# A minibinder interface on the Rus Holliday junction resolvase

The starting design is a 73-residue minibinder that lays two helices and three strands against the Rus Holliday junction resolvase.

Target sequence: MTNLRITTAQARKAGLGPRFGVKTKSGKRTTNPDPVPKVPAHLVEGQGFAPMNNELLWCEVLITPPTVNHYWIRGKNKTNRLSKRAIHFIDVMKRFIEPAGYLGRVRVRIEYAPPDAKVRDIDNIVKPCFDALSKAGLILDDSQVDELTVKRLPVFKGGKLVIQVEKLKV

Starting design: MEREDMSRIIEALKKYAEKRGVDVVPIVSLMMAKGKDGKERLAVKILFVYPDGDKQVLNISAEYVDEIIELFK

This is the structural model for those sequences.
Amino acid sequence: MTNLRITTAQARKAGLGPRFGVKTKSGKRTTNPDPVPKVPAHLVEGQGFAPMNNELLWCEVLITPPTVNHYWIRGKNKTNRLSKRAIHFIDVMKRFIEPAGYLGRVRVRIEYAPPDAKVRDIDNIVKPCFDALSKAGLILDDSQVDELTVKRLPVFKGGKLVIQVEKLKV
Amino acid sequence: MEREDMSRIIEALKKYAEKRGVDVVPIVSLMMAKGKDGKERLAVKILFVYPDGDKQVLNISAEYVDEIIELFK
């Protein structure tokens, strides 16, 4: 079980902070500043987080999820592998989703803003999202999902995904 | 209030990353957290995930949404 939550201070102690001050091959500082500005100390919370009430997850991610049709790459001799896009998507999702291992019934709400106006089936991203929830360990299996809503949002360059997972009555 | 504010934050993060030419995935999540005074409050977890898998995490009180947005302008 991997703890994906760390504070800014913990990230710096672990050596993660220097990655934002991108070094060139020559070791000189770039003119490109850190992607995260210095944050005044009074804004920073130093404690771990807990889910709100029945809510196991609420997040907004600027990513284009893979579609179910391009999620797997079929190899020779019945070998199936995740596509490069699917691997990236799962990796991103695993870095912030807490592996709660919830065993009960859940409701999932997905809102998806496609990266462009091309014609798409609204449900093509559902299976990849469910797979991300289980692979990240929030739930054990997508069969735990009793209620699903999916909403297409207006186009958002680069794509945007909002996912909410709530416990249902016991 | 809090959910619409998160969309404002994530758009600011996107614009900030684009201005710097950094290829990252911005993420905003909401969680209850204990503040330094021991009181529970809504916190915003901001993450940037880099193409090589590295990340940086900021945990900020949701009461400071406007200040957060200003930082990323």
């Amino acid at each position: 079980m991997t703890n994906l939550r760390i504070t800014t201070a913990q990230a710096r102690k672990a050596g993660l902070g220097p990655r934002f001050g991108v070094k060139t091959k020559s070791g000189k500082r770039t003119t490109n500043p850190d992607p995260v500005p210095k944050v005044p100390a009074h804004l920073v919370e130093g404690q771990g987080f807990a889910p709100m009430n029945n809510e196991l997850l609420w997040c907004e991610v600027l990513i284009t999820p893979p579609t179910v049709n391009h999620y797997w790459i079929r190899g020779k001799n019945k070998t199936n592998r995740l596509s490069k896009r699917a691997i990236h998507f799962i990796d991103v999702m695993k870095r912030f989703i807490e592996p709660a291992g919830y065993l009960g019934r859940v409701r999932v709400r997905i809102e998806y803003a496609p990266p462009d106006a091309k014609v798409r089936d609204i449900d093509n991203i559902v299976k990849p999202c469910f797979d991300a929830l289980s692979k990240a360990g929030l739930i054990l299996d997508d069969s735990q999902v009793d209620e699903l809503t999916v909403k297409r949002l207006p186009v958002f360059k680069g794509g945007k995904l909002v996912i909410q997972v709530e416990k249902l009555k016991v | 209030m809090e959910r619409e504010d998160m969309s404002r934050i994530i758009e600011a993060l996107k614009k900030y990353a684009e201005k710097r030419g950094v290829d990252v995935v911005p993420i905003v999540s909401l969680m209850m957290a204990k503040g330094k005074d021991g009181k529970e409050r809504l916190a915003v977890k901001i993450l940037f995930v880099y193409p090589d898998g590295d990340k940086q995490v900021l945990n900020i009180s949701a009461e400071y949404v406007d200040e957060i947005i200003e930082l990323f302008k």

The binder's first strand pairs with the target backbone at E60 and L62, while its first helix covers target W58 through L62. Its third strand pairs with target L43 and E45, and its second helix rests along target V36 to L43. Between them, the second strand reaches target R95 and F96.

None of these binders has been made or assayed, so all structures and binding effects are predictions. Each mutant is built on the best design so far and compared with it. Residues belong to the binder unless assigned to the target.

## The second and third strands

From what the model says, F48V likely diminishes binding. F48 lies against target V36, and the mutant cannot be placed reliably on the target. Valine may be too small to fill the space the ring leaves.

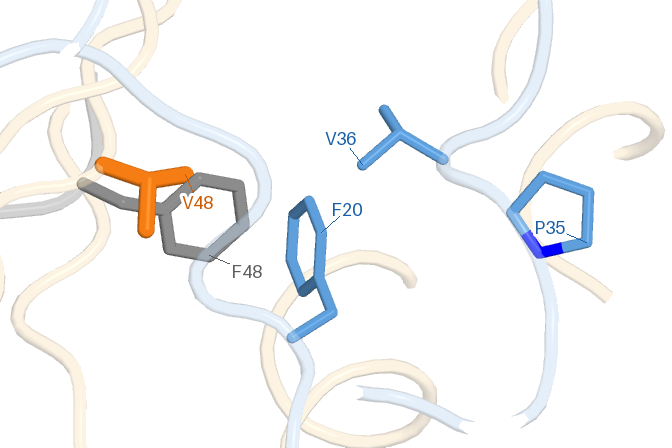
F48V beside target F20, P35 and V36, with the old side chain gray, the new one orange and target residues blue. Here and below, any dashes link polar atoms that lie close in one sampled model; a bond that most other predictions lack is treated as absent in the text.

Carrying I60L, the binder is predicted to attach far more firmly, and this mutant becomes the best design so far. Both side chains meet target L43, while F48 and F72 lose touch with target V36. The contacts do not explain the gain, though leucine's different branching may fit this hydrophobic spot better.

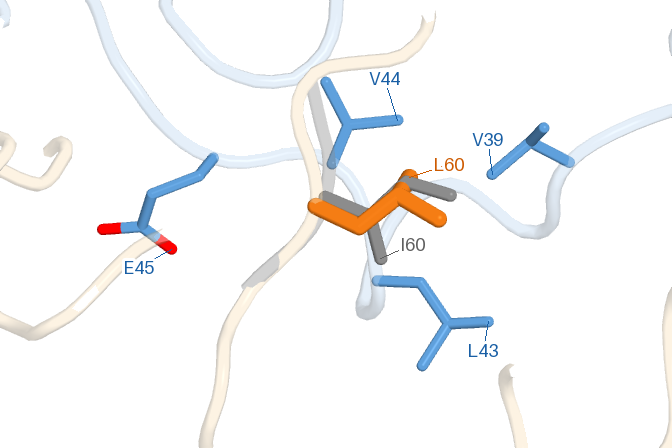
I60L with target V39, L43, V44 and E45.

If the binder is given N59Y, it is expected to bind far worse, so the swap is set aside. N59 pairs with the backbone of target E45 and touches target F49. The mutant has no dependable modelled position, leaving the cause unclear.

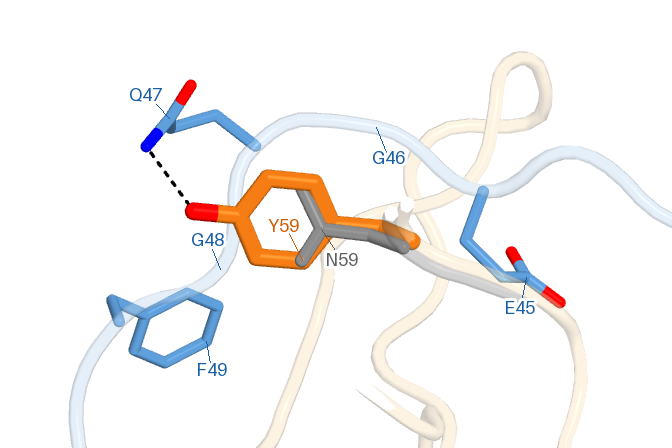
N59Y alongside target E45 through F49.

## Around the rim of the sheet

According to the model, D52I with E67S likely diminishes binding greatly. Unlike the aspartate, I52 reaches target R5, I6 and F20. S67 still touches target L43 but lacks the glutamate's hydrogen bond to target H42, from which Y64 also withdraws. These losses may outweigh the added contacts.

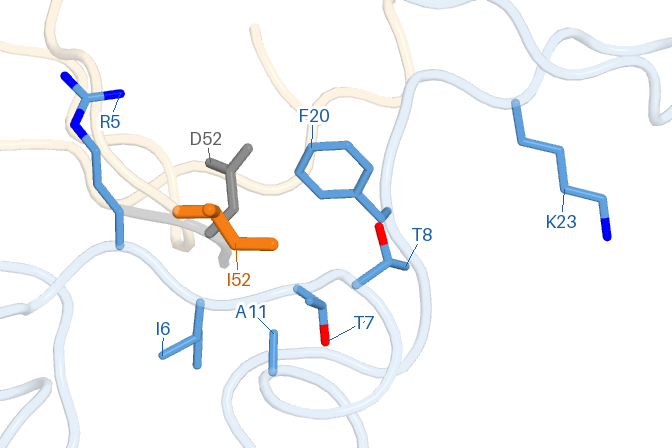
D52I near target R5, I6 and F20.

With M32H and V49S, the binder is expected to attach much less firmly. H32 stays against target M52 but loses the backbone hydrogen bond to target A50. S49 exchanges packing against target R95 for a hydrogen bond, and V25 leaves target V92. Either site may prefer a nonpolar side chain.

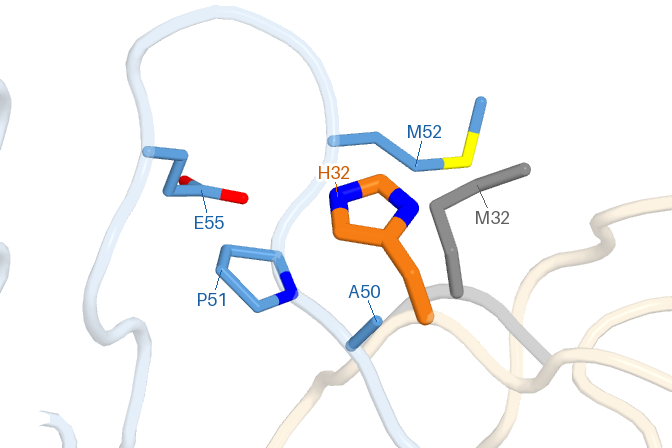
M32H with target A50, P51, M52 and E55.

Given K14R, L42E and S61K, the binder is predicted to bind better, and all three are carried forward. K61 keeps the backbone pairing with target L43, adds a hydrogen bond to the backbone of target H42, and lies along target L43 to E45. R14 still covers target L62 and F156 but lacks the lysine's bond to the backbone of target K157, while E42 largely gives up target M52. The longer reach of K61 is a plausible source of the gain, although it is not isolated.

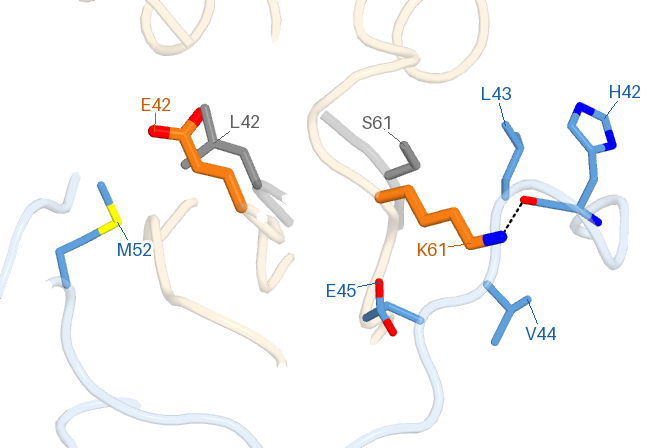
S61K and L42E with target H42 through E45 and M52.

The model suggests that L47V with N59Y enhances binding, making this the best design so far. V47 keeps target F96 but releases target R95, and K45 gains a hydrogen bond to the backbone of target F96. Y59 has the same partners as the asparagine. Since N59Y alone fares badly on the earlier design, its effect seems to depend on its surroundings, perhaps the smaller V47 or the three swaps just adopted.

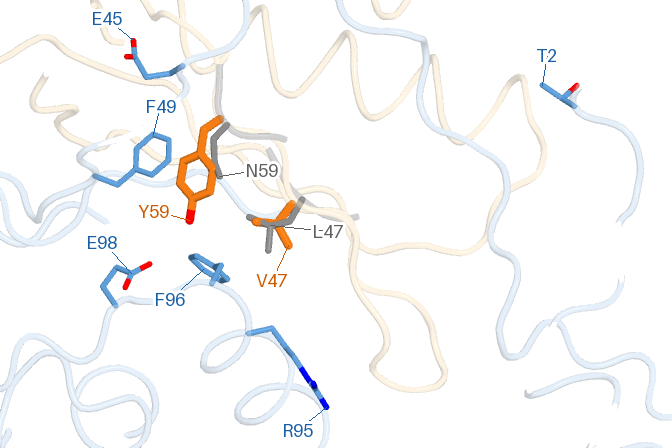
N59Y and L47V among target E45, F49, R95 and F96.

## The first helix and first strand

Carrying I10M, V28A and E40Y, the binder is predicted to hold less firmly. M10 retains target E60 and L62, and position 40 only grazes the target with either residue. A28 keeps its backbone bond to target E60 but no longer packs there, and S7 loses a hydrogen bond to the same residue. A looser fit around this glutamate may outweigh a new salt bridge from E18 to target K157.

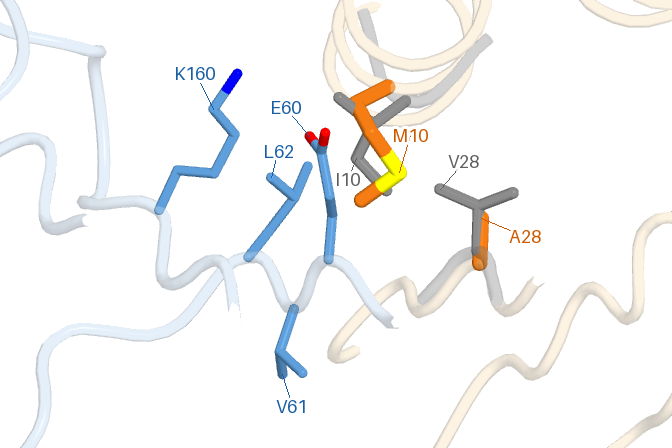
I10M and V28A with target E60, V61, L62 and K160.

If the binder receives S7V, V28L and K34M, it is expected to bind much worse. Beforehand, S7 and V28 both hydrogen-bond to target E60, and K34 pairs with the backbone of target G48. Valine lacks the serine hydroxyl, which may matter, but without a trustworthy structure of the complex no swap can be singled out.

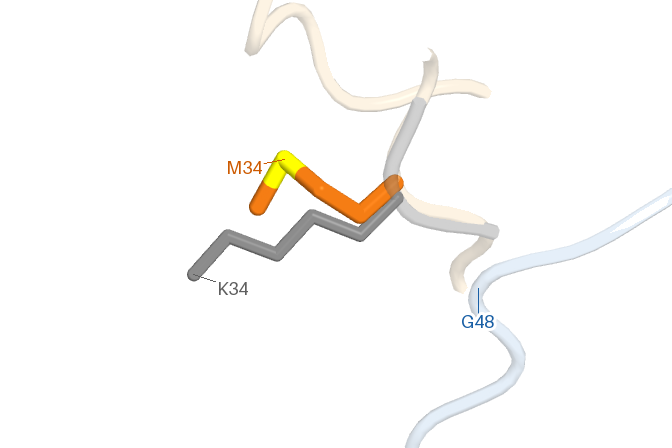
K34M near target G48, with the mutant laid onto the earlier design's pose.

## The second helix and the flanking contacts

By the model's account, E67R with F72E likely diminishes binding sharply. R67 loses the hydrogen bond to target H42, E72 gives up the ring's contact with target P37, and the binder shifts. A carboxylate is probably a poor partner for that nonpolar proline.

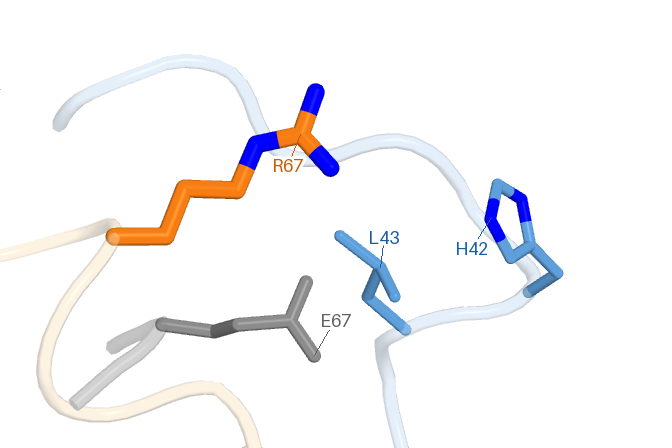
E67R beside target H42 and L43.

With E40D and Y50F, the binder is expected to attach about as firmly, and neither is kept. D40 loses only a glancing contact with target N53. F50 rests against target D34, where tyrosine forms a hydrogen bond to the backbone, so the hydroxyl appears dispensable.

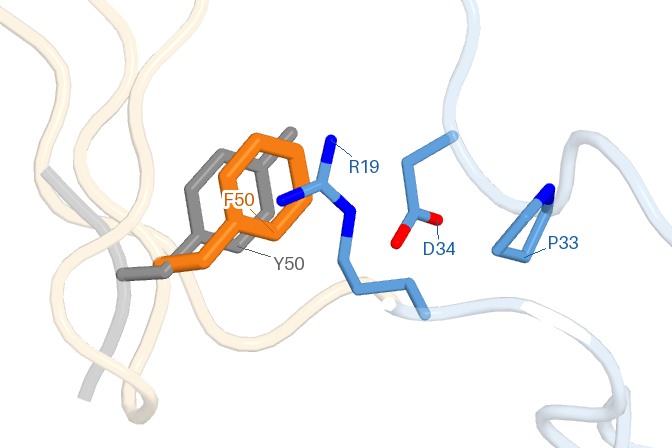
Y50F with target R19, P33 and D34.

Given R20K, V25M and L71P, the binder is predicted to bind far worse. K20 loses only marginal contacts. M25 touches target V61 as well as V92, but its neighbour P26 loses the backbone bond to target L62. P71 keeps target P37 and lets go of target V39. Both disturbed strand pairing and proline's tendency to distort helices could contribute.

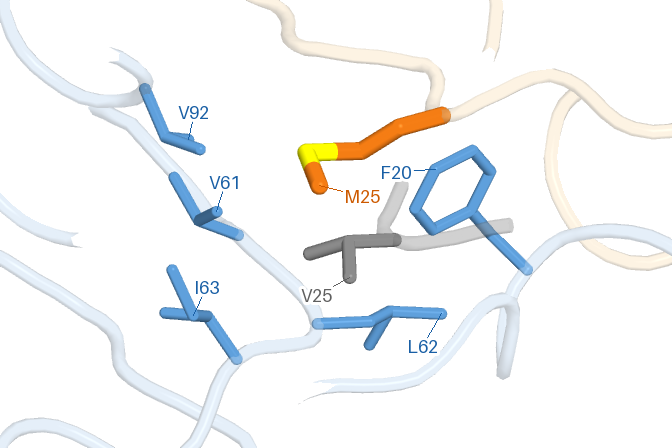
V25M among target V61, L62, I63 and V92.

## The paired strand edges

From what the model says, P26W with E67F likely diminishes binding greatly. P26 pairs with and leans against target L62, while E67 hydrogen-bonds to target H42. No convincing arrangement emerges for the mutant. Tryptophan may crowd the strand edge, and a phenyl ring cannot supply the glutamate's hydrogen bond.

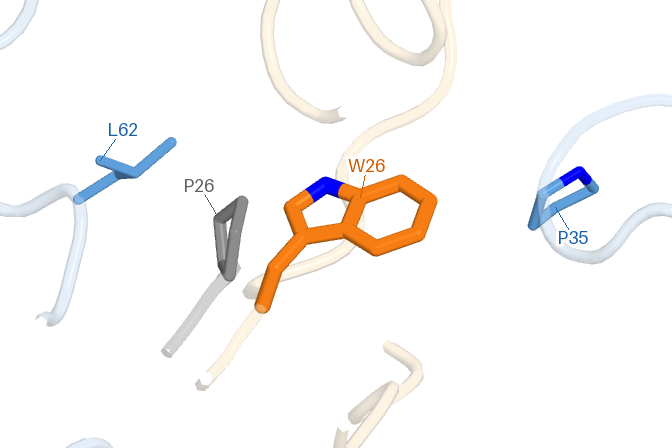
P26W near target P35 and L62.

Carrying L30P and R41K, the binder is predicted to attach with roughly equal firmness, so the best design so far stands. P30 still touches target M52 and W58 but, having no amide hydrogen, loses the backbone bond to the latter. K41 only brushes target E45, where arginine forms a salt bridge. New links from S29 to the backbone of target W58 and from E18 to target K157 may compensate.

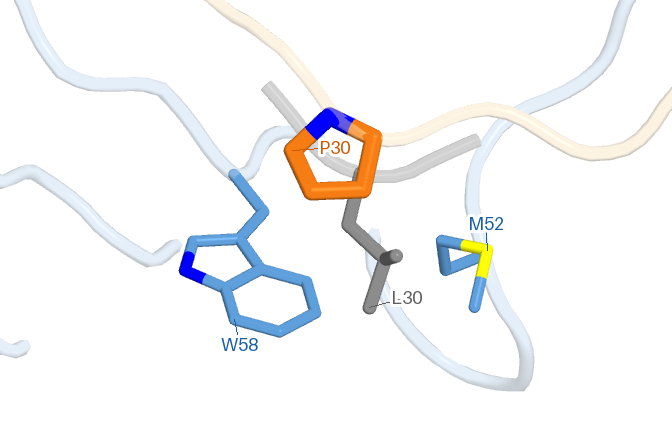
L30P with target M52 and W58.

If the binder is given I10Y and V28M, it is expected to bind much worse. I10 and V28 both sit against target E60, with I10 also meeting target L62. The mutant's placement is uncertain, but two larger side chains may overfill this shared space.

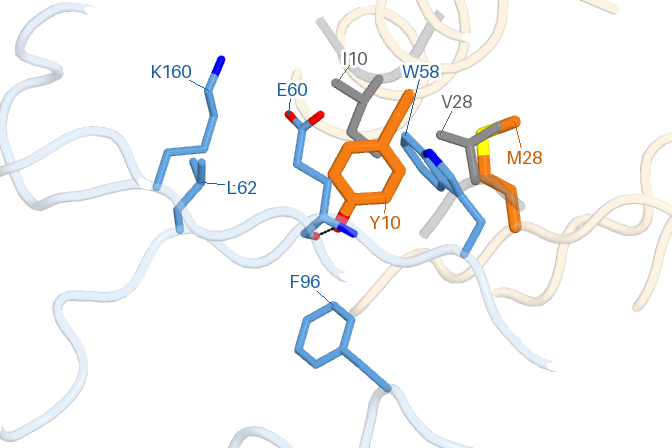
I10Y and V28M near target W58, E60 and L62.

The model indicates that M6Q, Y59N and Y64N together diminish binding substantially. Q6 keeps target E60 but loses target W58 and C59, and N64 keeps target L43 but loses target H42. N59 preserves the tyrosine's partners, so the contacts point toward lost packing at positions 6 and 64 without ruling out position 59.

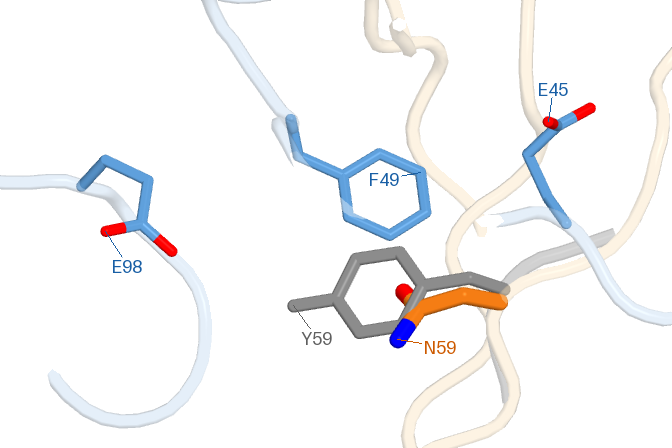
Y59N with target E45, F49 and E98.

With K61H, the binder is expected to attach about as firmly, and lysine stays. H61 retains the backbone pairing with target L43 and trades the hydrogen bond to target H42 for one to target E45. Contact with target V44 is lost at little apparent cost.

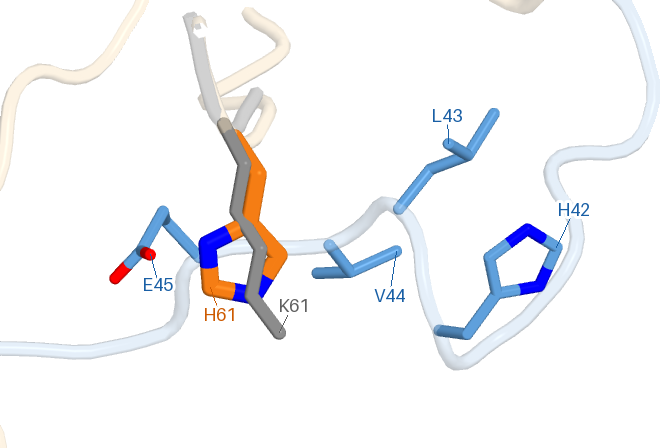
K61H alongside target H42, L43, V44 and E45.

## The interface as a whole

The best design overall carries K14R, L42E, L47V, N59Y, I60L and S61K. It is predicted to bind far better than the starting design, and its interface is modelled with confidence.

Final design: MEREDMSRIIEALRKYAEKRGVDVVPIVSLMMAKGKDGKEREAVKIVFVYPDGDKQVLYLKAEYVDEIIELFK

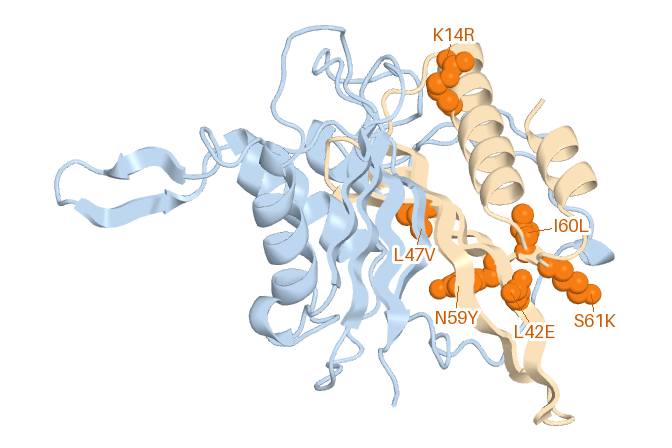
The final complex, with the target pale blue, the binder pale orange and side chains that differ from the start as orange spheres.

The predictions favor a binder that pairs backbones along both edges of its sheet: positions 26, 28, 32 and 34 with target L62, E60, A50 and G48, and positions 59 and 61 with target E45 and L43. The clearest side-chain preferences, each from a single swap, are leucine over isoleucine at 60 and phenylalanine over valine at 48. Position 61 accepts lysine or histidine, while tyrosine at 59 is favored only in the later setting that includes V47.

Grouped swaps give more tentative guidance. The predictions favor methionine at 6, moderately sized nonpolar residues at 10 and 28, and serine at 7 around target W58 to L62. They also favor nonpolar M32 and V49, Y64 and E67 beside target H42, and hydrophobic L71 and F72 against target P37. Positions 30, 40, 41 and 50 tolerate the swaps tried. The changes to avoid are those that add bulk at 10 or along 25 to 28, make the hydrophobic contacts at 6, 49 or 72 polar, or put proline in the second helix.